# Reshaping a minibinder against a Pseudonocardia CBS-domain protein

Our starting design is a 77-residue minibinder that lies edge to edge with a strand of its target, a cyclic nucleotide-binding/CBS domain-containing protein from Pseudonocardia. The structures and the changes in binding are all computed, and none has been checked by measurement.

The target, possibly one domain of the full protein: MSATTTGPPRGPVPVRSVLRSPVGEVEWDRSLRDAARDLAADEIGVLLVVRRHSALGIVSERDLVAAVAAGLDPDDTIVEDAMTTEIVSVDVSAAVTTAAGVMLEAGIRHLLATRDGSPAGIVSIRDVLAAVLEEHGPGNDGNGDSPVPRGTGAA

The starting binder: MKKKAKIISDGEKVTFREVVKYLKEYEFVQVDFPTYKKAKEFVRRFKEYYKGDVEFMISFDSKTGRWPVVVQPAPKR

Predicted structure:
Amino acid sequence: MSATTTGPPRGPVPVRSVLRSPVGEVEWDRSLRDAARDLAADEIGVLLVVRRHSALGIVSERDLVAAVAAGLDPDDTIVEDAMTTEIVSVDVSAAVTTAAGVMLEAGIRHLLATRDGSPAGIVSIRDVLAAVLEEHGPGNDGNGDSPVPRGTGAA
Amino acid sequence: MKKKAKIISDGEKVTFREVVKYLKEYEFVQVDFPTYKKAKEFVRRFKEYYKGDVEFMISFDSKTGRWPVVVQPAPKR
């Protein structure tokens, strides 16, 4: 039985407060090696694949691993041919806990954050974890107010 | 000019032929599913059925608990 007491902030933490913007992009006809270089330089781990300002899909570090496993040459493979074509998203107003649930259900570590259906940023499982730890971190009770008294957490 | 959107609230009752027809008439088609697994399976099967250039976005609507899939023509190369 959990003895943890929770003192959430006023209302749920929304995705908009933890997303990373702008979204890194790569053109559809660039090589996988170019995408790999961009991913290595950017700690987020995903890029939107674009053509004429539209998002065609996402290329991730996982996609690069899959391409290597398939024997594809990163200099001769274009990003469009290795990308994930179904983008998984949540609205910027969604709670970070909802985003965490989506990530677990879909088996992914990154989501596109959308505003009115349009790309607004990327939310990562790391950013979700950081937001959850900020709300429930062990040291925060000592420096901040807890709205839930310790006695109520005994159940 | 194309209409903006076709919303299909029960994705398990729409045929791929109907989705392709709507893609010619609307800027995008949204097809809602009760689970992520069904949404992803729709995308996988639709990609096998339709060879035209389309984009897919799967989202989760926390108010309904459903998984809309947006299908949209990709821009020309």

The binder's third strand pairs with target I87 and S89 through the backbones of F56, I58 and F60. Binder Y36, F60 and W67 cover a target helix around V102 and E105. From the binder's second helix, K40 and K47 form salt bridges with target E86. Finally, binder D53 and the tail, P75 to R77, meet a target patch containing R51, R52 and E80.

Each step makes one or two swaps in the best design so far and is compared with it.

## Step 1: D53L and K76L

We begin with two loop swaps, D53L and K76L, and the design ranks far lower. Leucine cannot keep D53's salt bridge with target R51, and L76 loses the backbone hydrogen bond to target R52. Binder F56 also lets go of the target I87 backbone. Either swap could be responsible, and we keep neither.

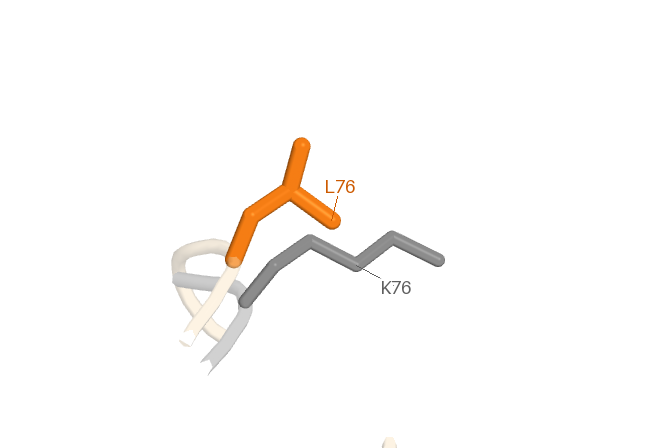
K76L has no target residue near enough to draw; in these close-ups the old side chain is gray, the new one orange and target residues blue. Throughout, dashed lines are the polar contacts of just the one model drawn; the text counts only contacts that most of the models share.

## Step 2: S59H

With S59H, in the pairing strand, predicted binding is improved. Serine only grazed target S89. Histidine hydrogen-bonds to both its side chain and its backbone, and rests against target V90 and D91. The longer reach and polar ring probably outweigh a lost contact between binder W67 and target E105. We carry H59 forward.

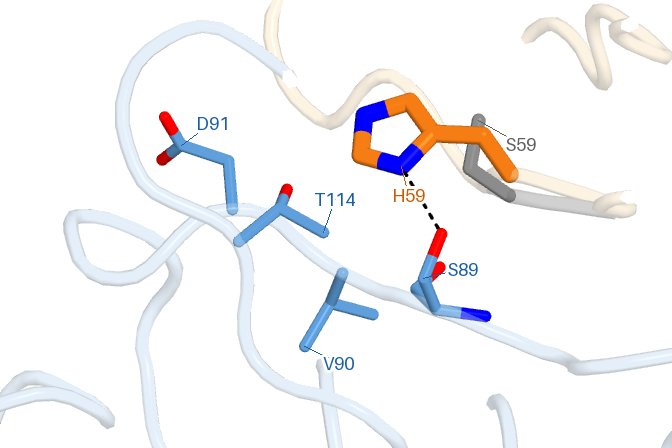
S59H beside target S89, V90, D91 and T114.

## Step 3: Y36F

Y36F, in the second helix, leaves predicted binding essentially unchanged. Either ring lies against target E105 and A106, so the hydroxyl seems to add little. Tyrosine stays.

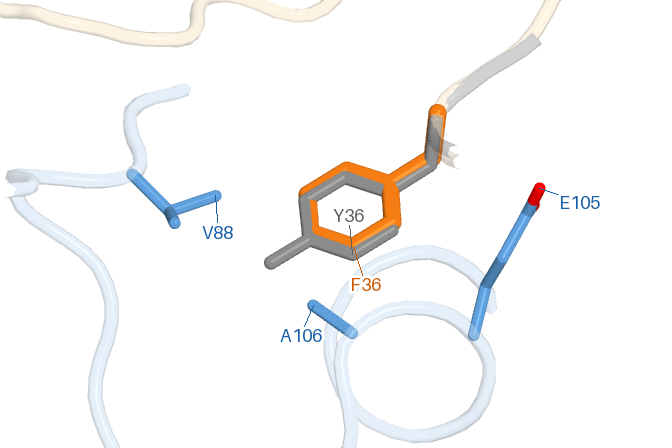
Y36F with target V88, E105 and A106.

## Step 4: F56L and R77P

Combining F56L in the strand with R77P in the tail ranks lower. Leucine loses the backbone bond to target I87, while proline gives up arginine's hold on target W28, R51, R52 and E80. The binder shifts, making some new contacts but breaking the salt bridges from K40 and K47 to target E86. Both swaps are dropped.

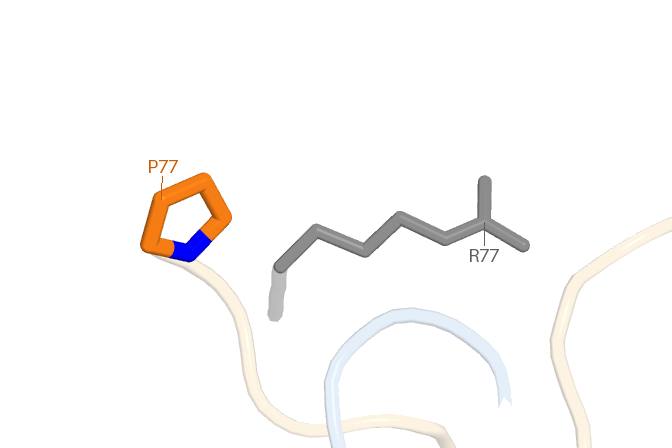
R77P, with the old binder laid onto the new pose and no target residue close enough to draw.

## Step 5: M57V and W67S

M57V and W67S together rank far lower. Methionine lay across target I87 and S89, and tryptophan, from the fourth strand, covered target V102. Shrinking both plausibly removes too much nonpolar surface, but the new pose is too uncertain for us to read its contacts. We keep the larger residues.

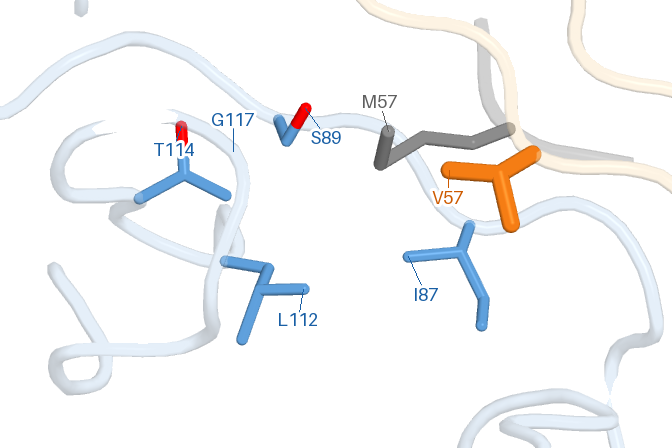
M57V near target I87, S89, L112, T114 and G117.

## Step 6: S62E

Next is S62E, in the loop after the pairing strand, and it ranks higher. Serine hardly reached target A94 and T98. Glutamate settles against both and hydrogen-bonds to T98 and the backbone of target A95. Its carboxylate appears well placed to accept bonds where that target loop meets a helix. Although binder M57 slips off target I87, this becomes the best design so far.

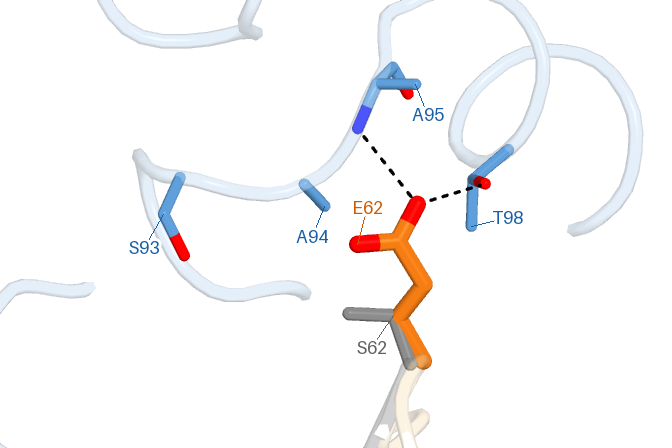
S62E among target S93, A94, A95 and T98.

## Step 7: K47E and R77H

Predicted binding is sharply reduced by K47E with R77H. Lysine bonded to target T85 and paired with E86; glutamate does neither, and brings negative charge to an acidic spot. In the tail, histidine keeps target W28 but loses R51 and the salt bridge to E80. New contacts from binder E55 and M57 apparently cannot compensate, so the pair is discarded.

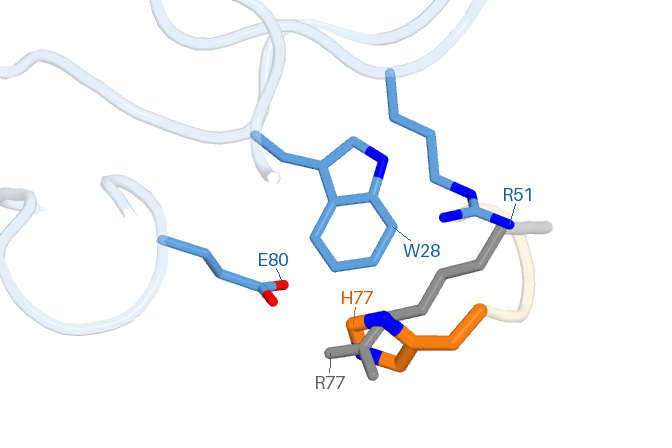
R77H with target W28, R51 and E80.

## Step 8: D53E

D53E ranks about the same. The longer acid still forms the salt bridge with target R51, suggesting that this loop tolerates a little extra length when the charge is preserved. We stay with aspartate.

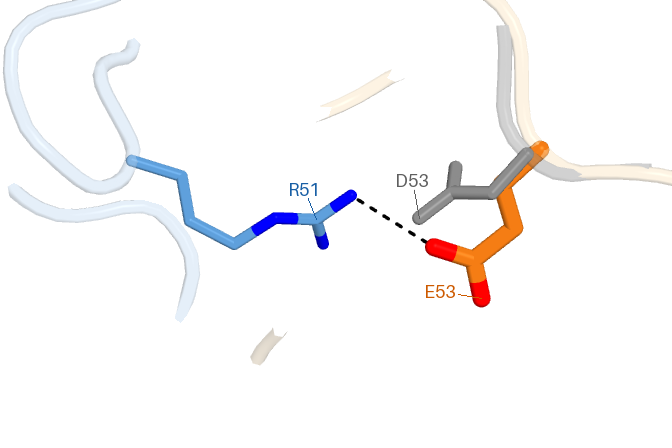
D53E opposite target R51.

## Step 9: M57T and R77D

The pair M57T and R77D ranks far lower. Threonine touches target I87 where methionine touched S89. Aspartate finds a salt bridge with target R52 but abandons W28, R51 and E80, and binder P75 loses its backbone bond to R51. A new salt bridge, then, does not guarantee a gain. Neither swap survives.

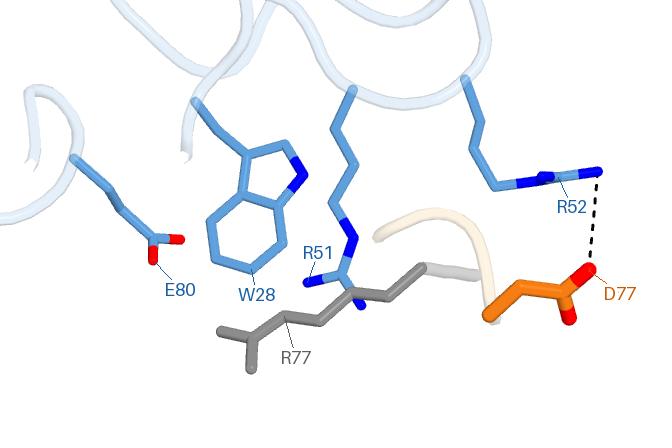
R77D near target W28, R51, R52 and E80.

## Step 10: I58Y and E62S

When I58Y accompanies E62S, predicted binding is greatly reduced. Tyrosine preserves the strand pairing and adds contact with target V88, though binder K47 loses its bond to target T85. Serine gives up the hydrogen bonds to target A95 and T98. Undoing step 6 likely explains part of the drop, leaving tyrosine's share unknown. I58 and E62 remain.

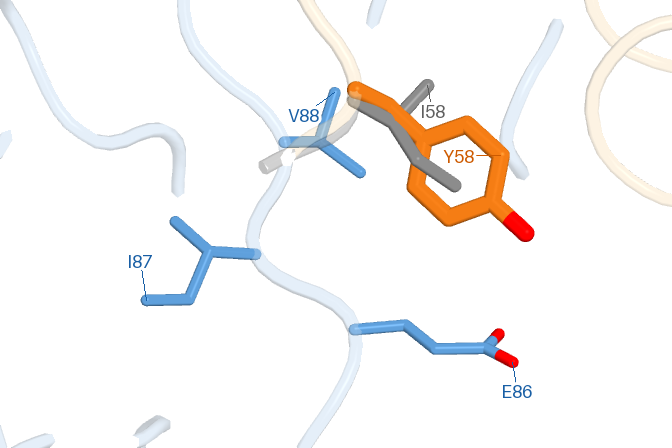
I58Y alongside target E86, I87 and V88.

## Step 11: R77K

After R77K, the ranking holds about level. Lysine, like arginine, lies against target W28 and R51 and pairs with E80, and here its backbone also bonds to target R52. Either long, positive side chain seems to fit, and arginine is retained.

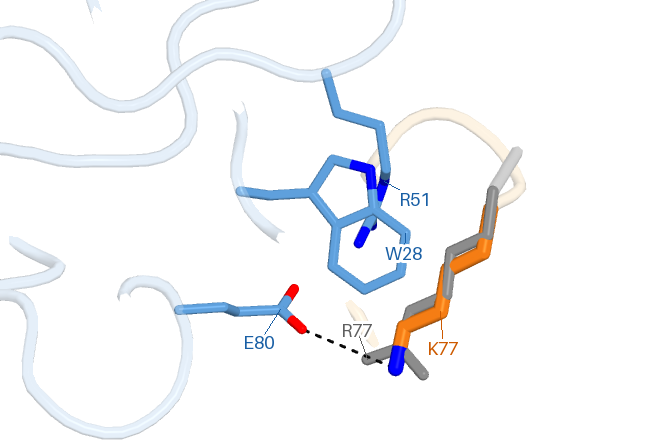
R77K with target W28, R51 and E80.

## Step 12: H59N

With H59N, predicted binding is reduced. Asparagine keeps a hydrogen bond to target S89 but loses the bond to its backbone and the ring's contact with V90 and D91. Binder K76 also releases target R52. Polarity alone appears insufficient here, so histidine stays.

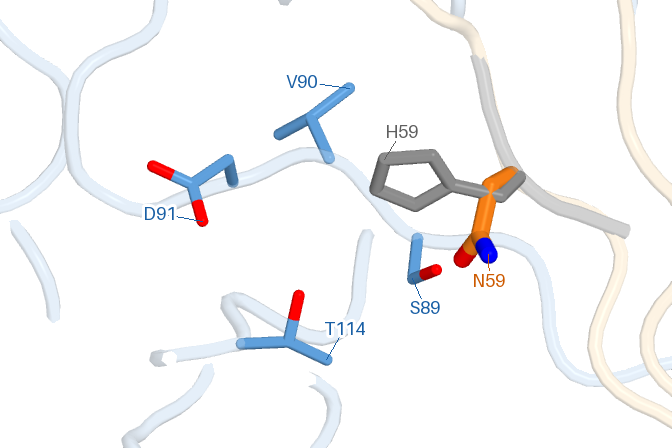
H59N beside target S89, V90, D91 and T114.

## Step 13: E55Y and R77Q

E55Y plus R77Q leaves the ranking about where it was. At the start of the strand, tyrosine keeps glutamate's contact with target L56, adds target A55 and hydrogen-bonds to S54. Glutamine loses target W28 and E80 and only brushes R51 and R52. A gain may be cancelling a loss, or both may matter little. Neither is adopted.

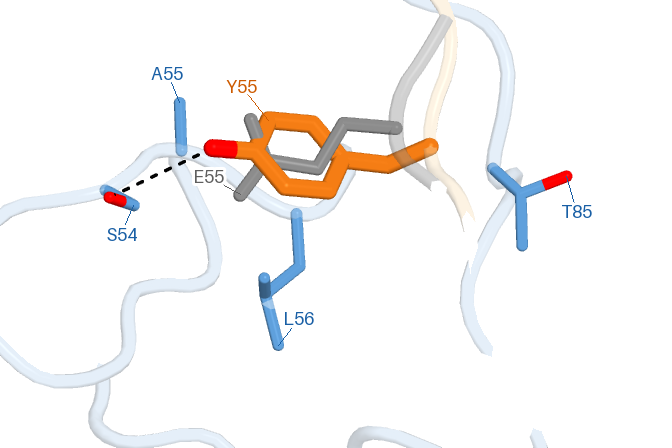
E55Y near target S54, A55, L56 and T85.

## Step 14: Y36F and K76P

Now Y36F is paired with K76P, and the design ranks higher. Phenylalanine meets target E105 and A106 as tyrosine did. Proline keeps the backbone bond to target R52 and also nestles against that residue. Since Y36F alone was neutral in an earlier design, proline is the likelier contributor, perhaps by stiffening the tail or removing a positive charge near target arginines. Both go forward.

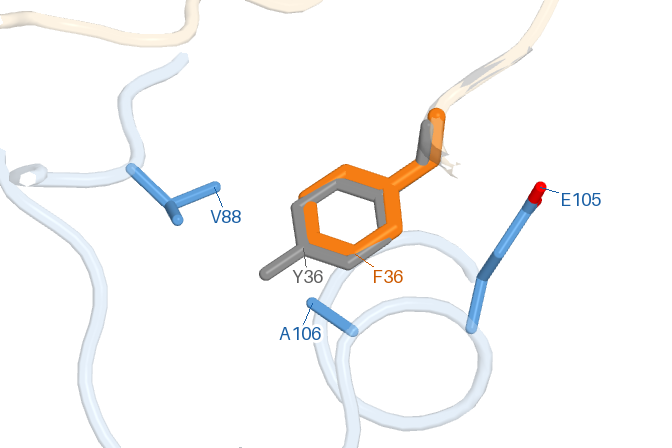
Y36F with target V88, E105 and A106.

## Step 15: D53N and P75I

Introducing D53N and P75I gives a design that ranks lower. Uncharged asparagine loses the salt bridge to target R51. Isoleucine still holds R51 but lacks proline's contacts with target R52, S54 and L56, and neighboring binder P76 comes away from R52. The whole patch seems to loosen, so we keep D53 and P75.

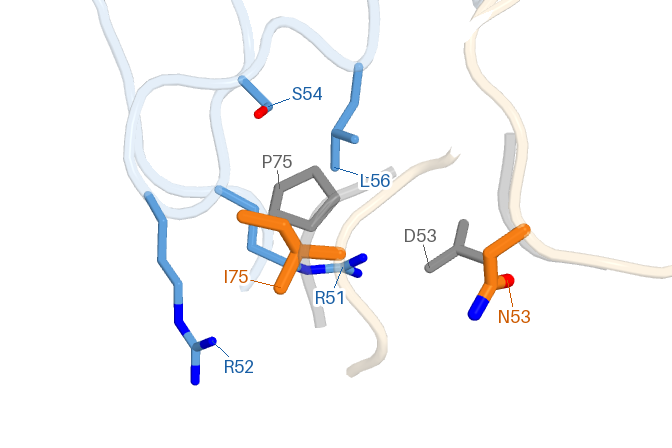
P75I and D53N around target R51, R52, S54 and L56.

## Step 16: E55A and F56Y

For the adjacent strand swaps E55A and F56Y, predicted binding is improved. Alanine only skims target L56, which glutamate lay against. Tyrosine keeps phenylalanine's contact with target E86 and its backbone bond to I87, while binder P76 eases off target R52. These contacts do not explain the gain, and we cannot credit either swap alone. Both join the best design so far.

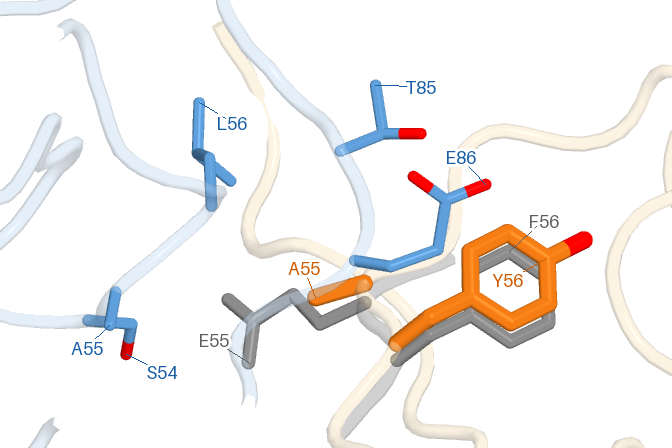
F56Y and E55A with target S54, A55, L56, T85 and E86.

## Step 17: Y56V and P75W

Y56V with P75W ranks far lower. Valine loses target E86 and the backbone bond to I87. Bulky tryptophan leaves the R51 patch for target A55, I87, L112 and P119. In the shifted pose, binder R77 finds target E25, but binder K47 loses its salt bridge to E86 and P76 its bond to R52. We keep neither swap.

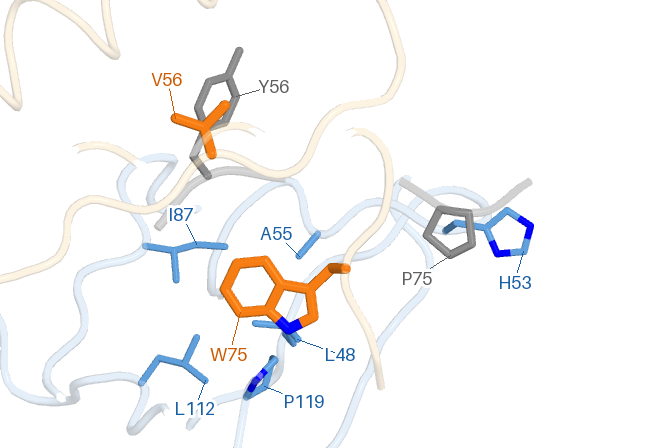
P75W and Y56V, with the old binder laid onto the new pose, near target L48, H53, A55, I87, L112 and P119.

## The final design

The best overall comes from step 16 and carries Y36F, E55A, F56Y, S59H, S62E and K76P. It ranks far higher than the start, and its interface is predicted with confidence.

Its sequence: MKKKAKIISDGEKVTFREVVKYLKEYEFVQVDFPTFKKAKEFVRRFKEYYKGDVAYMIHFDEKTGRWPVVVQPAPPR

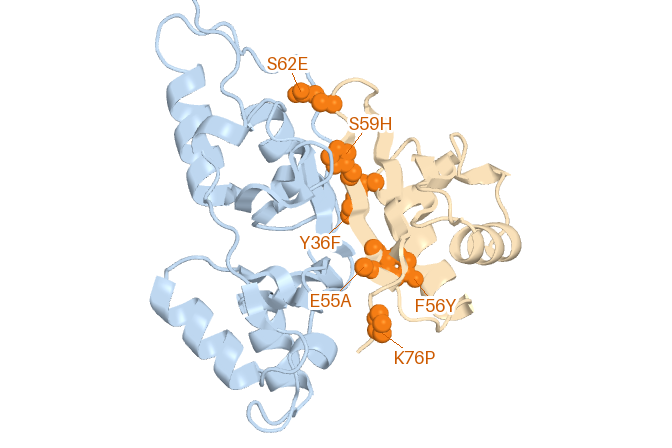
The final complex, with the target pale blue, the binder pale orange and side chains that differ from the start as orange spheres.

## What this target wants

The predictions favor a binder strand paired with target I87 and S89, with an aromatic residue at binder position 56. Both designs with leucine or valine there lost part of that pairing, though each carried a second swap. The clearest gains come from polar side chains with enough reach: histidine at 59 for target S89 to D91, and glutamate at 62 for target A95 and T98.

Around that strand, the favored design keeps M57 and I58, aromatics at 36, 60 and 67 against the target helix, and lysines at 40 and 47 facing target E86. At the arginine patch, the predictions favor an acid at binder 53 and prolines at 75 and 76. Arginine or lysine suits 77, although glutamine was tolerated alongside E55Y.

They disfavor shortening 59 or 62. With less certainty, because these swaps came in pairs, they also disfavor neutralizing 53, making 47 or 77 acidic, shrinking 57 and 67, and putting a bulky residue at 75.